Scientist: The target is a bacterial protein with a gamma-glutamylcyclotransferase AIG2-like domain, and the binder is an 89-residue minibinder.

Target sequence: MLYFAYGSNMDWEQMRQRCPSAKFVSIAKLKDYRFAIARTSHSRGCGSAGVLPQAGANVWGIVYEIDAKDFGPLDAAEDFVPGRGKNSYTRRECTVYADGDEGKTFLVSLYFPEVEENPPLPNAEYKRLIVGGARHWRLPQGYVVELERMKVAKDGKGRIRR

Starting binder: MRRLRGLSEEESERYFRRGERILRELRRLRRELRRLDPEFAREVQEEIDHLREVKREFPSERPEARMVEHFLRMAEEALEEWRRRLRRR

A model of the two together, with the target as the first chain:
Amino acid sequence: MLYFAYGSNMDWEQMRQRCPSAKFVSIAKLKDYRFAIARTSHSRGCGSAGVLPQAGANVWGIVYEIDAKDFGPLDAAEDFVPGRGKNSYTRRECTVYADGDEGKTFLVSLYFPEVEENPPLPNAEYKRLIVGGARHWRLPQGYVVELERMKVAKDGKGRIRR
Amino acid sequence: MRRLRGLSEEESERYFRRGERILRELRRLRRELRRLDPEFAREVQEEIDHLREVKREFPSERPEARMVEHFLRMAEEALEEWRRRLRRR
Repeated sequence: MLYFAYGSNMDWEQMRQRCPSAKFVSIAKLKDYRFAIARTSHSRGCGSAGVLPQAGANVWGIVYEIDAKDFGPLDAAEDFVPGRGKNSYTRRECTVYADGDEGKTFLVSLYFPEVEENPPLPNAEYKRLIVGGARHWRLPQGYVVELERMKVAKDGKGRIRR
Repeated sequence: MRRLRGLSEEESERYFRRGERILRELRRLRRELRRLDPEFAREVQEEIDHLREVKREFPSERPEARMVEHFLRMAEEALEEWRRRLRRR
């Protein structure tokens, strides 16, 4: 089963711990979405990443192949329970493009946020996982530069849950 | 013996030799640039360091062929672009 990571699961060490079966497939582009800090992560105590619809924008990430059994731990990390009415993230399928080549597609699972109007800033550790993963896998340099501009909480505070 | 998951020993050895070849070329380019364009030489050094880190994991991780192909391809594309950049100077 294919999974598209665009947030902290781009960090290989974290991904291997969450999904021991994970295998690298490709870097890929999600077309007509933009990367954003989209909501509170109560487990991290800061803002967390999402993808939001935006014509003409792209999100880059990593396609992993994982065993079906590893989706349980992954869903738990994203605060998603299948069939539950209220989730922080919801797992859905989308098409992504291998290496950005629109002639080579993957149908992947990815997590979409329950979007907050005014999400808190991410903390420095969370940003480091995302930017470090993007650099490690050699996502396009222009995209990595945009991720590096991510604002973080100056005094270590992210927004706490309500 | 280093063996990539899903490949024979011979196939894995070809990837290893390819990696050694690209590292040699990157080191040569860095030497040429050291006095001429130190900032450019630093960009090349960053790629050398990245490939060495990936290669260091081979004995303990047994990385998949797709992962190795990805990193080798990225390094080769960078070298090719950097050679074009140098020729334009």

What is the site like?

Colleague: The target offers helical residues W12, R16, R135, H136 and W137, strand residues K23, F24, V25 and I27, and loop residues D99 and R138. All structures and binding outcomes here are computed estimates, not measurements.

Scientist: How does a design with R52E, P59E and M74F compare with the start?

Colleague: The modelled interface improves, making it the incumbent. On helix 3, F74 rests against target R138 as methionine did, and a flat ring may suit arginine better. Binder E61 also gains packing against target R16. Helix 2 positions 52 and 59 make no lasting contact, but no replacement can take sole credit.

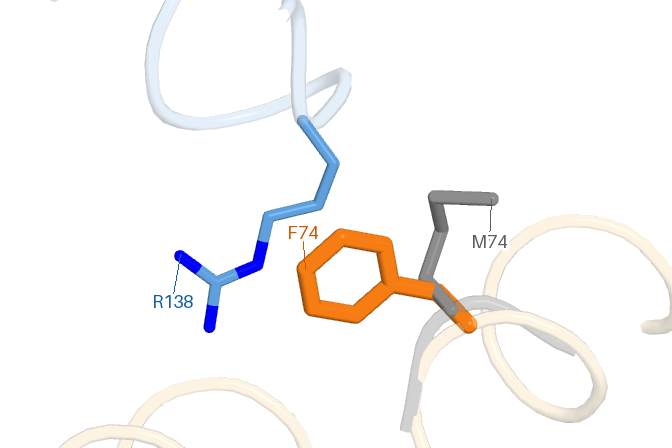
M74F beside target R138, with the old side chain gray, the new one orange and the target blue. Dashes in these pictures mark polar contacts in a single prediction; some don't hold up in repeat predictions, and the text doesn't count them.

Scientist: What about E10A, K55F, F71I and A78K?

Colleague: They are predicted to impair binding severely, leaving no reliable pose. Of these positions, only F71 on helix 3 touched the target, at H136 and W137. Isoleucine may fit those rings poorly.

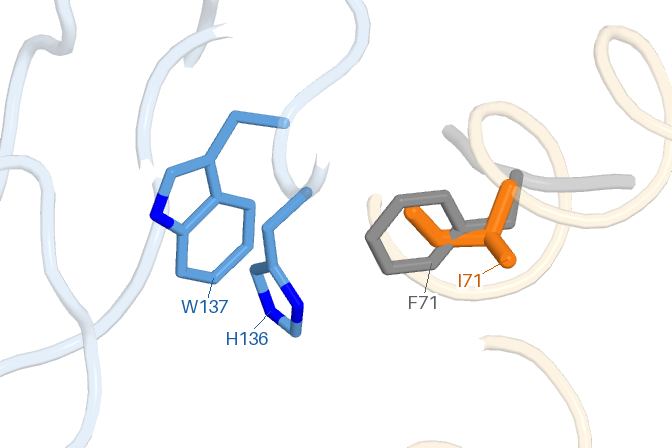
F71I with target H136 and W137.

Scientist: And H50Q, M67W and F74Y?

Colleague: The modelled interface deteriorates sharply, and the binder's placement becomes uncertain. H50 on helix 2 hydrogen-bonded to target R138 and the H136 backbone. M67 on helix 3 nestled against target W12, F24 and W137, where rigid tryptophan may be too bulky.

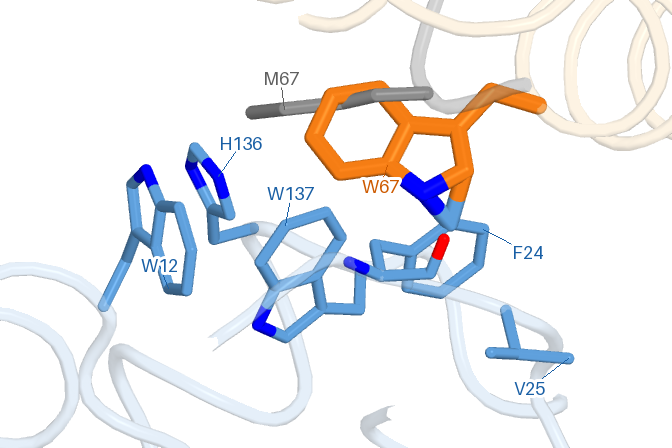
M67W among target W12, F24, V25, H136 and W137.

Scientist: How do E47I, E57Q, W82Y and L86F fare?

Colleague: This design is predicted to improve binding and becomes the incumbent. The contacts don't explain why. I47 gives up a salt bridge and only grazes target R138, while binder E61 loses its packing on target R16. Q57 brushes target W12 as well as H136, and positions 82 and 86 form no stable contact.

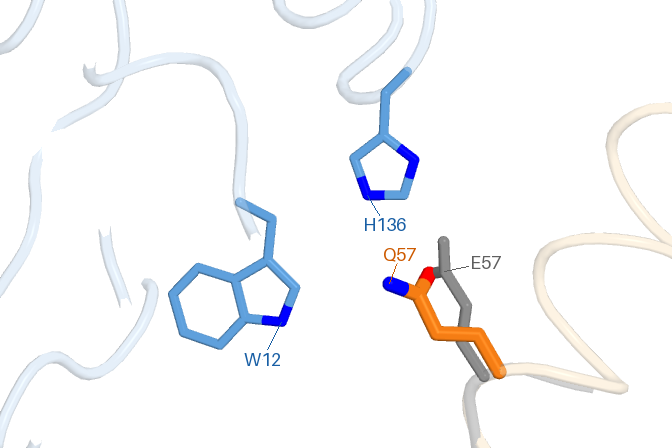
E57Q near target W12 and H136.

Scientist: Suppose we take I47L, Q57P and F74W.

Colleague: The modelled interface deteriorates badly, with no dependable pose. Positions 47 and 57 had only glancing contacts, but proline could disrupt helix 2, and tryptophan may crowd target R138.

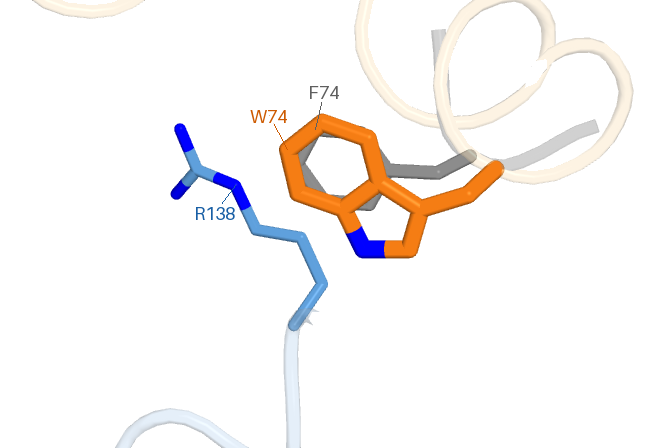
F74W by target R138, overlaid on the earlier pose.

Scientist: What follows from I48L, E61Y, F74M and F86A?

Colleague: Predicted binding is greatly impaired, and no convincing pose emerges. Tyrosine cannot reproduce the salt bridge from the binder's loop residue E61 to target R16. That seems a likelier cause than M74, which the start accommodated. I48 and F86 had no regular target contact.

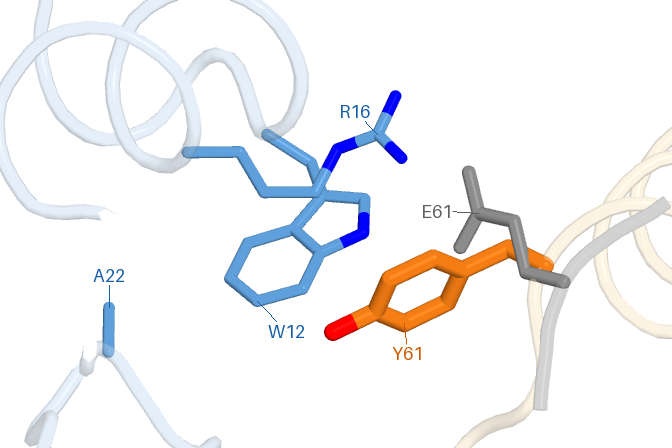
E61Y with target W12, R16 and A22, overlaid on the earlier pose.

Scientist: And F71T with F74W?

Colleague: The modelled interface deteriorates greatly, and the binder sits differently. T71 loses phenylalanine's contacts with target H136 and W137. W74 leaves target R138 for D32, Y33, P53 and A55, hydrogen-bonding to the D32 backbone. Losing the ring at 71 may loosen the original arrangement.

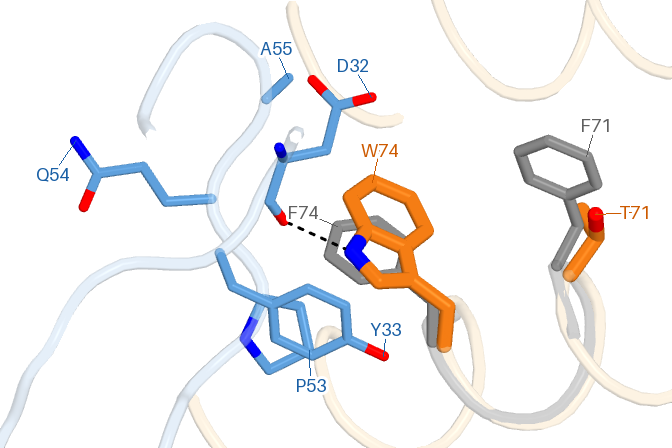
F74W and F71T with target D32, Y33, P53, Q54 and A55, the old binder overlaid on the new pose.

Scientist: What do E61M and E64M do in the loop?

Colleague: They are predicted to impair binding heavily, and the pose is unresolved. E61 paired with target R16, and E64 lay against target K23. Methionine offers length but no charge to complement these basic neighbours.

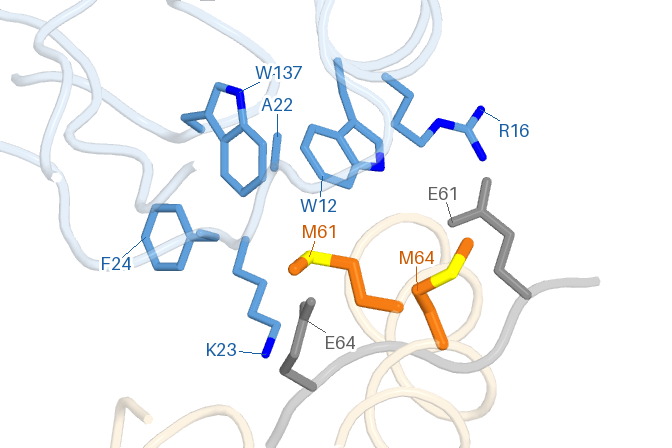
E61M and E64M with target W12, R16, A22, K23, F24 and W137, overlaid on the earlier pose.

Scientist: How about H50T, V54T and R66F?

Colleague: The modelled interface deteriorates steeply, without a trustworthy pose. Threonine is probably too short for H50's hydrogen bonds and packing with target H136 and R138. V54 only skimmed target H136, but R66 on helix 3 leaned on target V25 and formed a salt bridge with target E65, which phenylalanine cannot do.

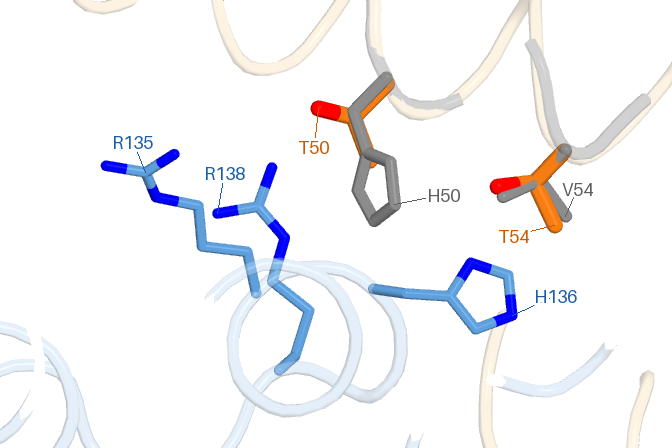
H50T and V54T near target R135, H136 and R138, overlaid on the earlier pose.

Scientist: And H50W with F74Y?

Colleague: The modelled interface is about level, so the incumbent stays. W50 keeps the hydrogen bond to the target's H136 backbone and the packing on R138, though it loses the H136 packing and R138 hydrogen bond. A ring bearing an NH donor may be what matters. Y74 still lies against target R138, which points suspicion toward H50Q or M67W in the earlier tyrosine design.

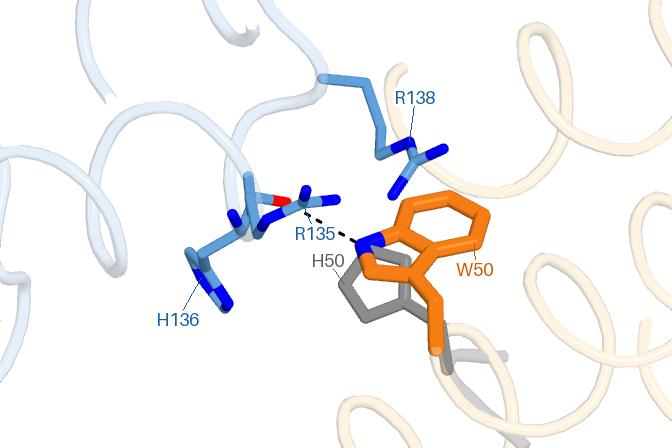
H50W with target R135, H136 and R138.

Scientist: What happens with F40L and A65L?

Colleague: The modelled interface improves, and this becomes the incumbent. Neither position, on helices 2 and 3 respectively, holds a target contact before or after. The leucines might adjust the binder's own packing, but that is conjecture.

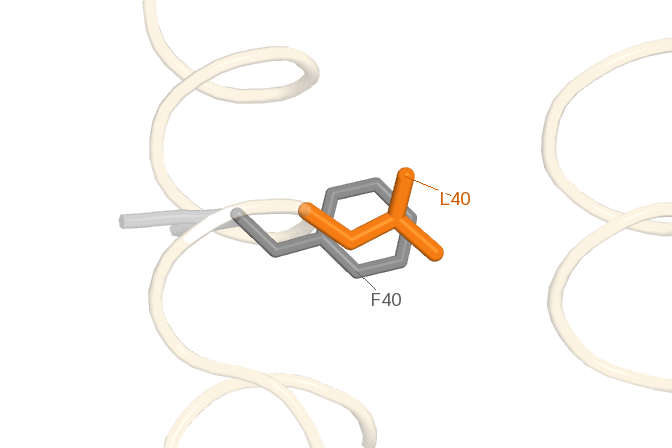
F40L, with no target residue close enough to draw.

Scientist: Take V54L, Q57T, E61D and R66Q.

Colleague: Together they are predicted to impair binding substantially. D61 retains the salt bridge to target R16, but Q66 merely brushes target F24 and V25, where arginine sat firmly on V25. L54 and T57 lose light contacts with target H136 and, for 57, W12. These small losses may add up.

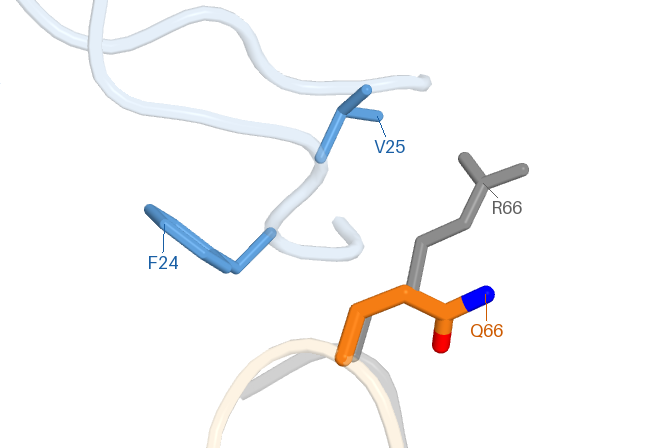
R66Q beside target F24 and V25.

Scientist: What of E61N, E64T, M67S and F74I?

Colleague: The modelled interface deteriorates drastically, yielding no credible pose. The loop loses its charges near target R16 and K23, and the ring against target R138 disappears. Small, polar serine probably also leaves a gap beside target W12, F24 and W137.

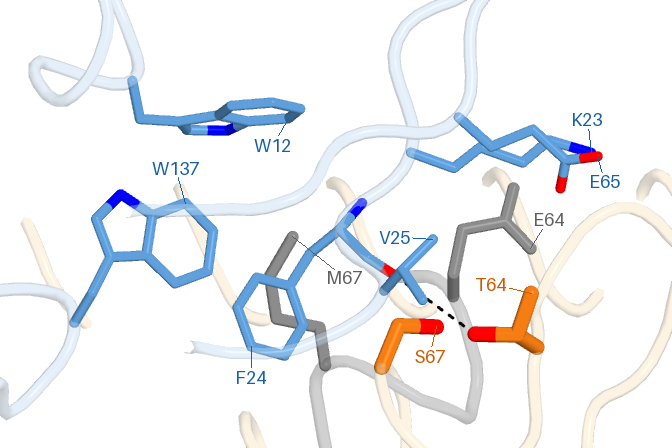
M67S and E64T with target W12, K23, F24, V25, E65 and W137.

Scientist: And E46G, E61Q, E64K and F74E?

Colleague: Predicted binding is severely impaired, with placement in doubt. The incumbent's E46, on helix 2, forms a salt bridge with target R138. That is removed along with E61's bridge to target R16, while K64 may repel target K23. Glutamate at 74 could in principle pair with R138, but doesn't rescue this combination.

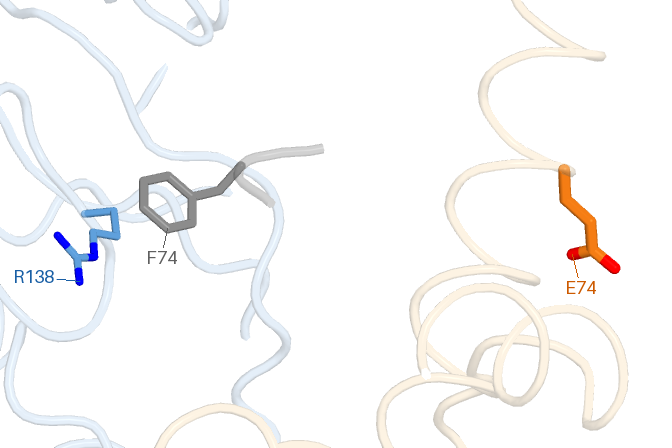
F74E by target R138, overlaid on the earlier pose.

Scientist: How do H50Q, R66Y and F74E turn out?

Colleague: Here the modelled interface deteriorates greatly, and no pose is assured. Both rings that met target R138 are gone, and tyrosine replaces the flexible arginine against target V25. Any of these could contribute.

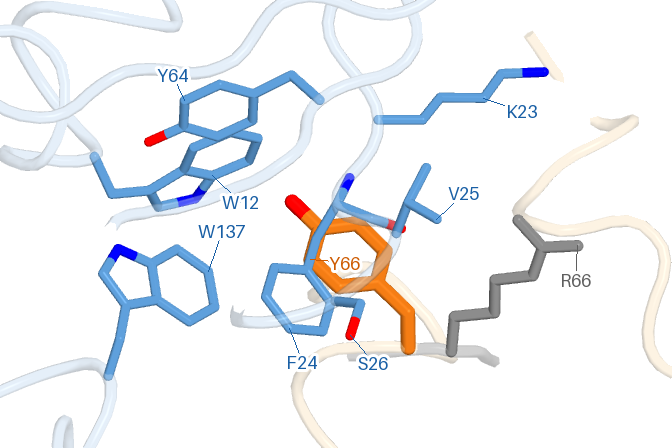
R66Y with target W12, K23, F24, V25, S26, Y64 and W137, overlaid on the earlier pose.

Scientist: What about E46D, I47E, H50T and R66F?

Colleague: This design is predicted to impair binding sharply and has no reliable pose. Aspartate shortens the reach toward target R138, while I47E restores the starting acid there. H50T and R66F again disturb the contacts at target H136, R138 and V25, making them plausible causes.

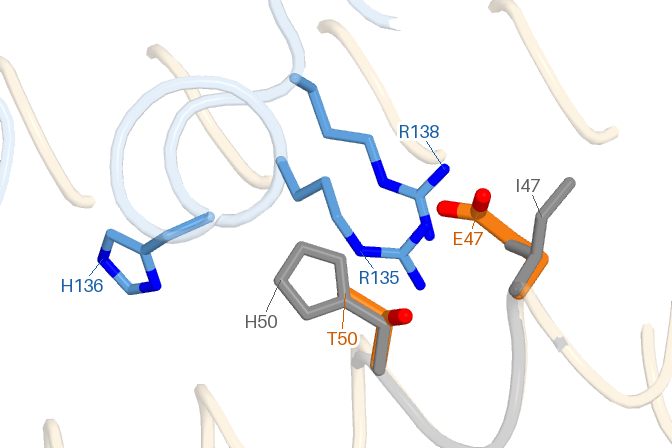
H50T and I47E near target R135, H136 and R138, overlaid on the earlier pose.

Scientist: Which design is best overall?

Colleague: The one combining F40L, E47I, R52E, E57Q, P59E, A65L, M74F, W82Y and L86F. Its modelled interface is confident and greatly improved over the start.

Final binder: MRRLRGLSEEESERYFRRGERILRELRRLRRELRRLDPELAREVQEIIDHLEEVKRQFESERPELRMVEHFLRFAEEALEEYRRRFRRR

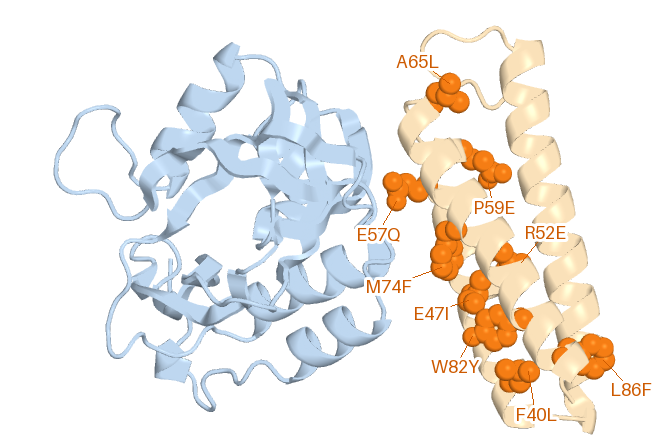
The final complex, with the target pale blue, the binder pale orange and side chains differing from the start as orange spheres.

Scientist: So what does this target want?

Colleague: The predictions favor a hydrophobic centre, with flexible M67 against target W12, F24 and W137, and aromatic F71 against target H136 and W137. Target R138 suits an acid at 46, phenylalanine or perhaps tyrosine at 74, and histidine or perhaps tryptophan at 50, whose ring can also hydrogen-bond to the target's H136 backbone.

Around these, the favored design keeps acidic E61 and E64 by target R16 and K23, and the long R66 on target V25. H70 meets target F24, I27 and the W137 backbone, and R73 pairs with target D99, though neither binder position is varied.

The predictions disfavor removing the loop's negative charges, losing the rings at 50 or 71, replacing M67 or R66, and putting tryptophan or glutamate at 74. Since every design combines replacements, each of these preferences remains an inference.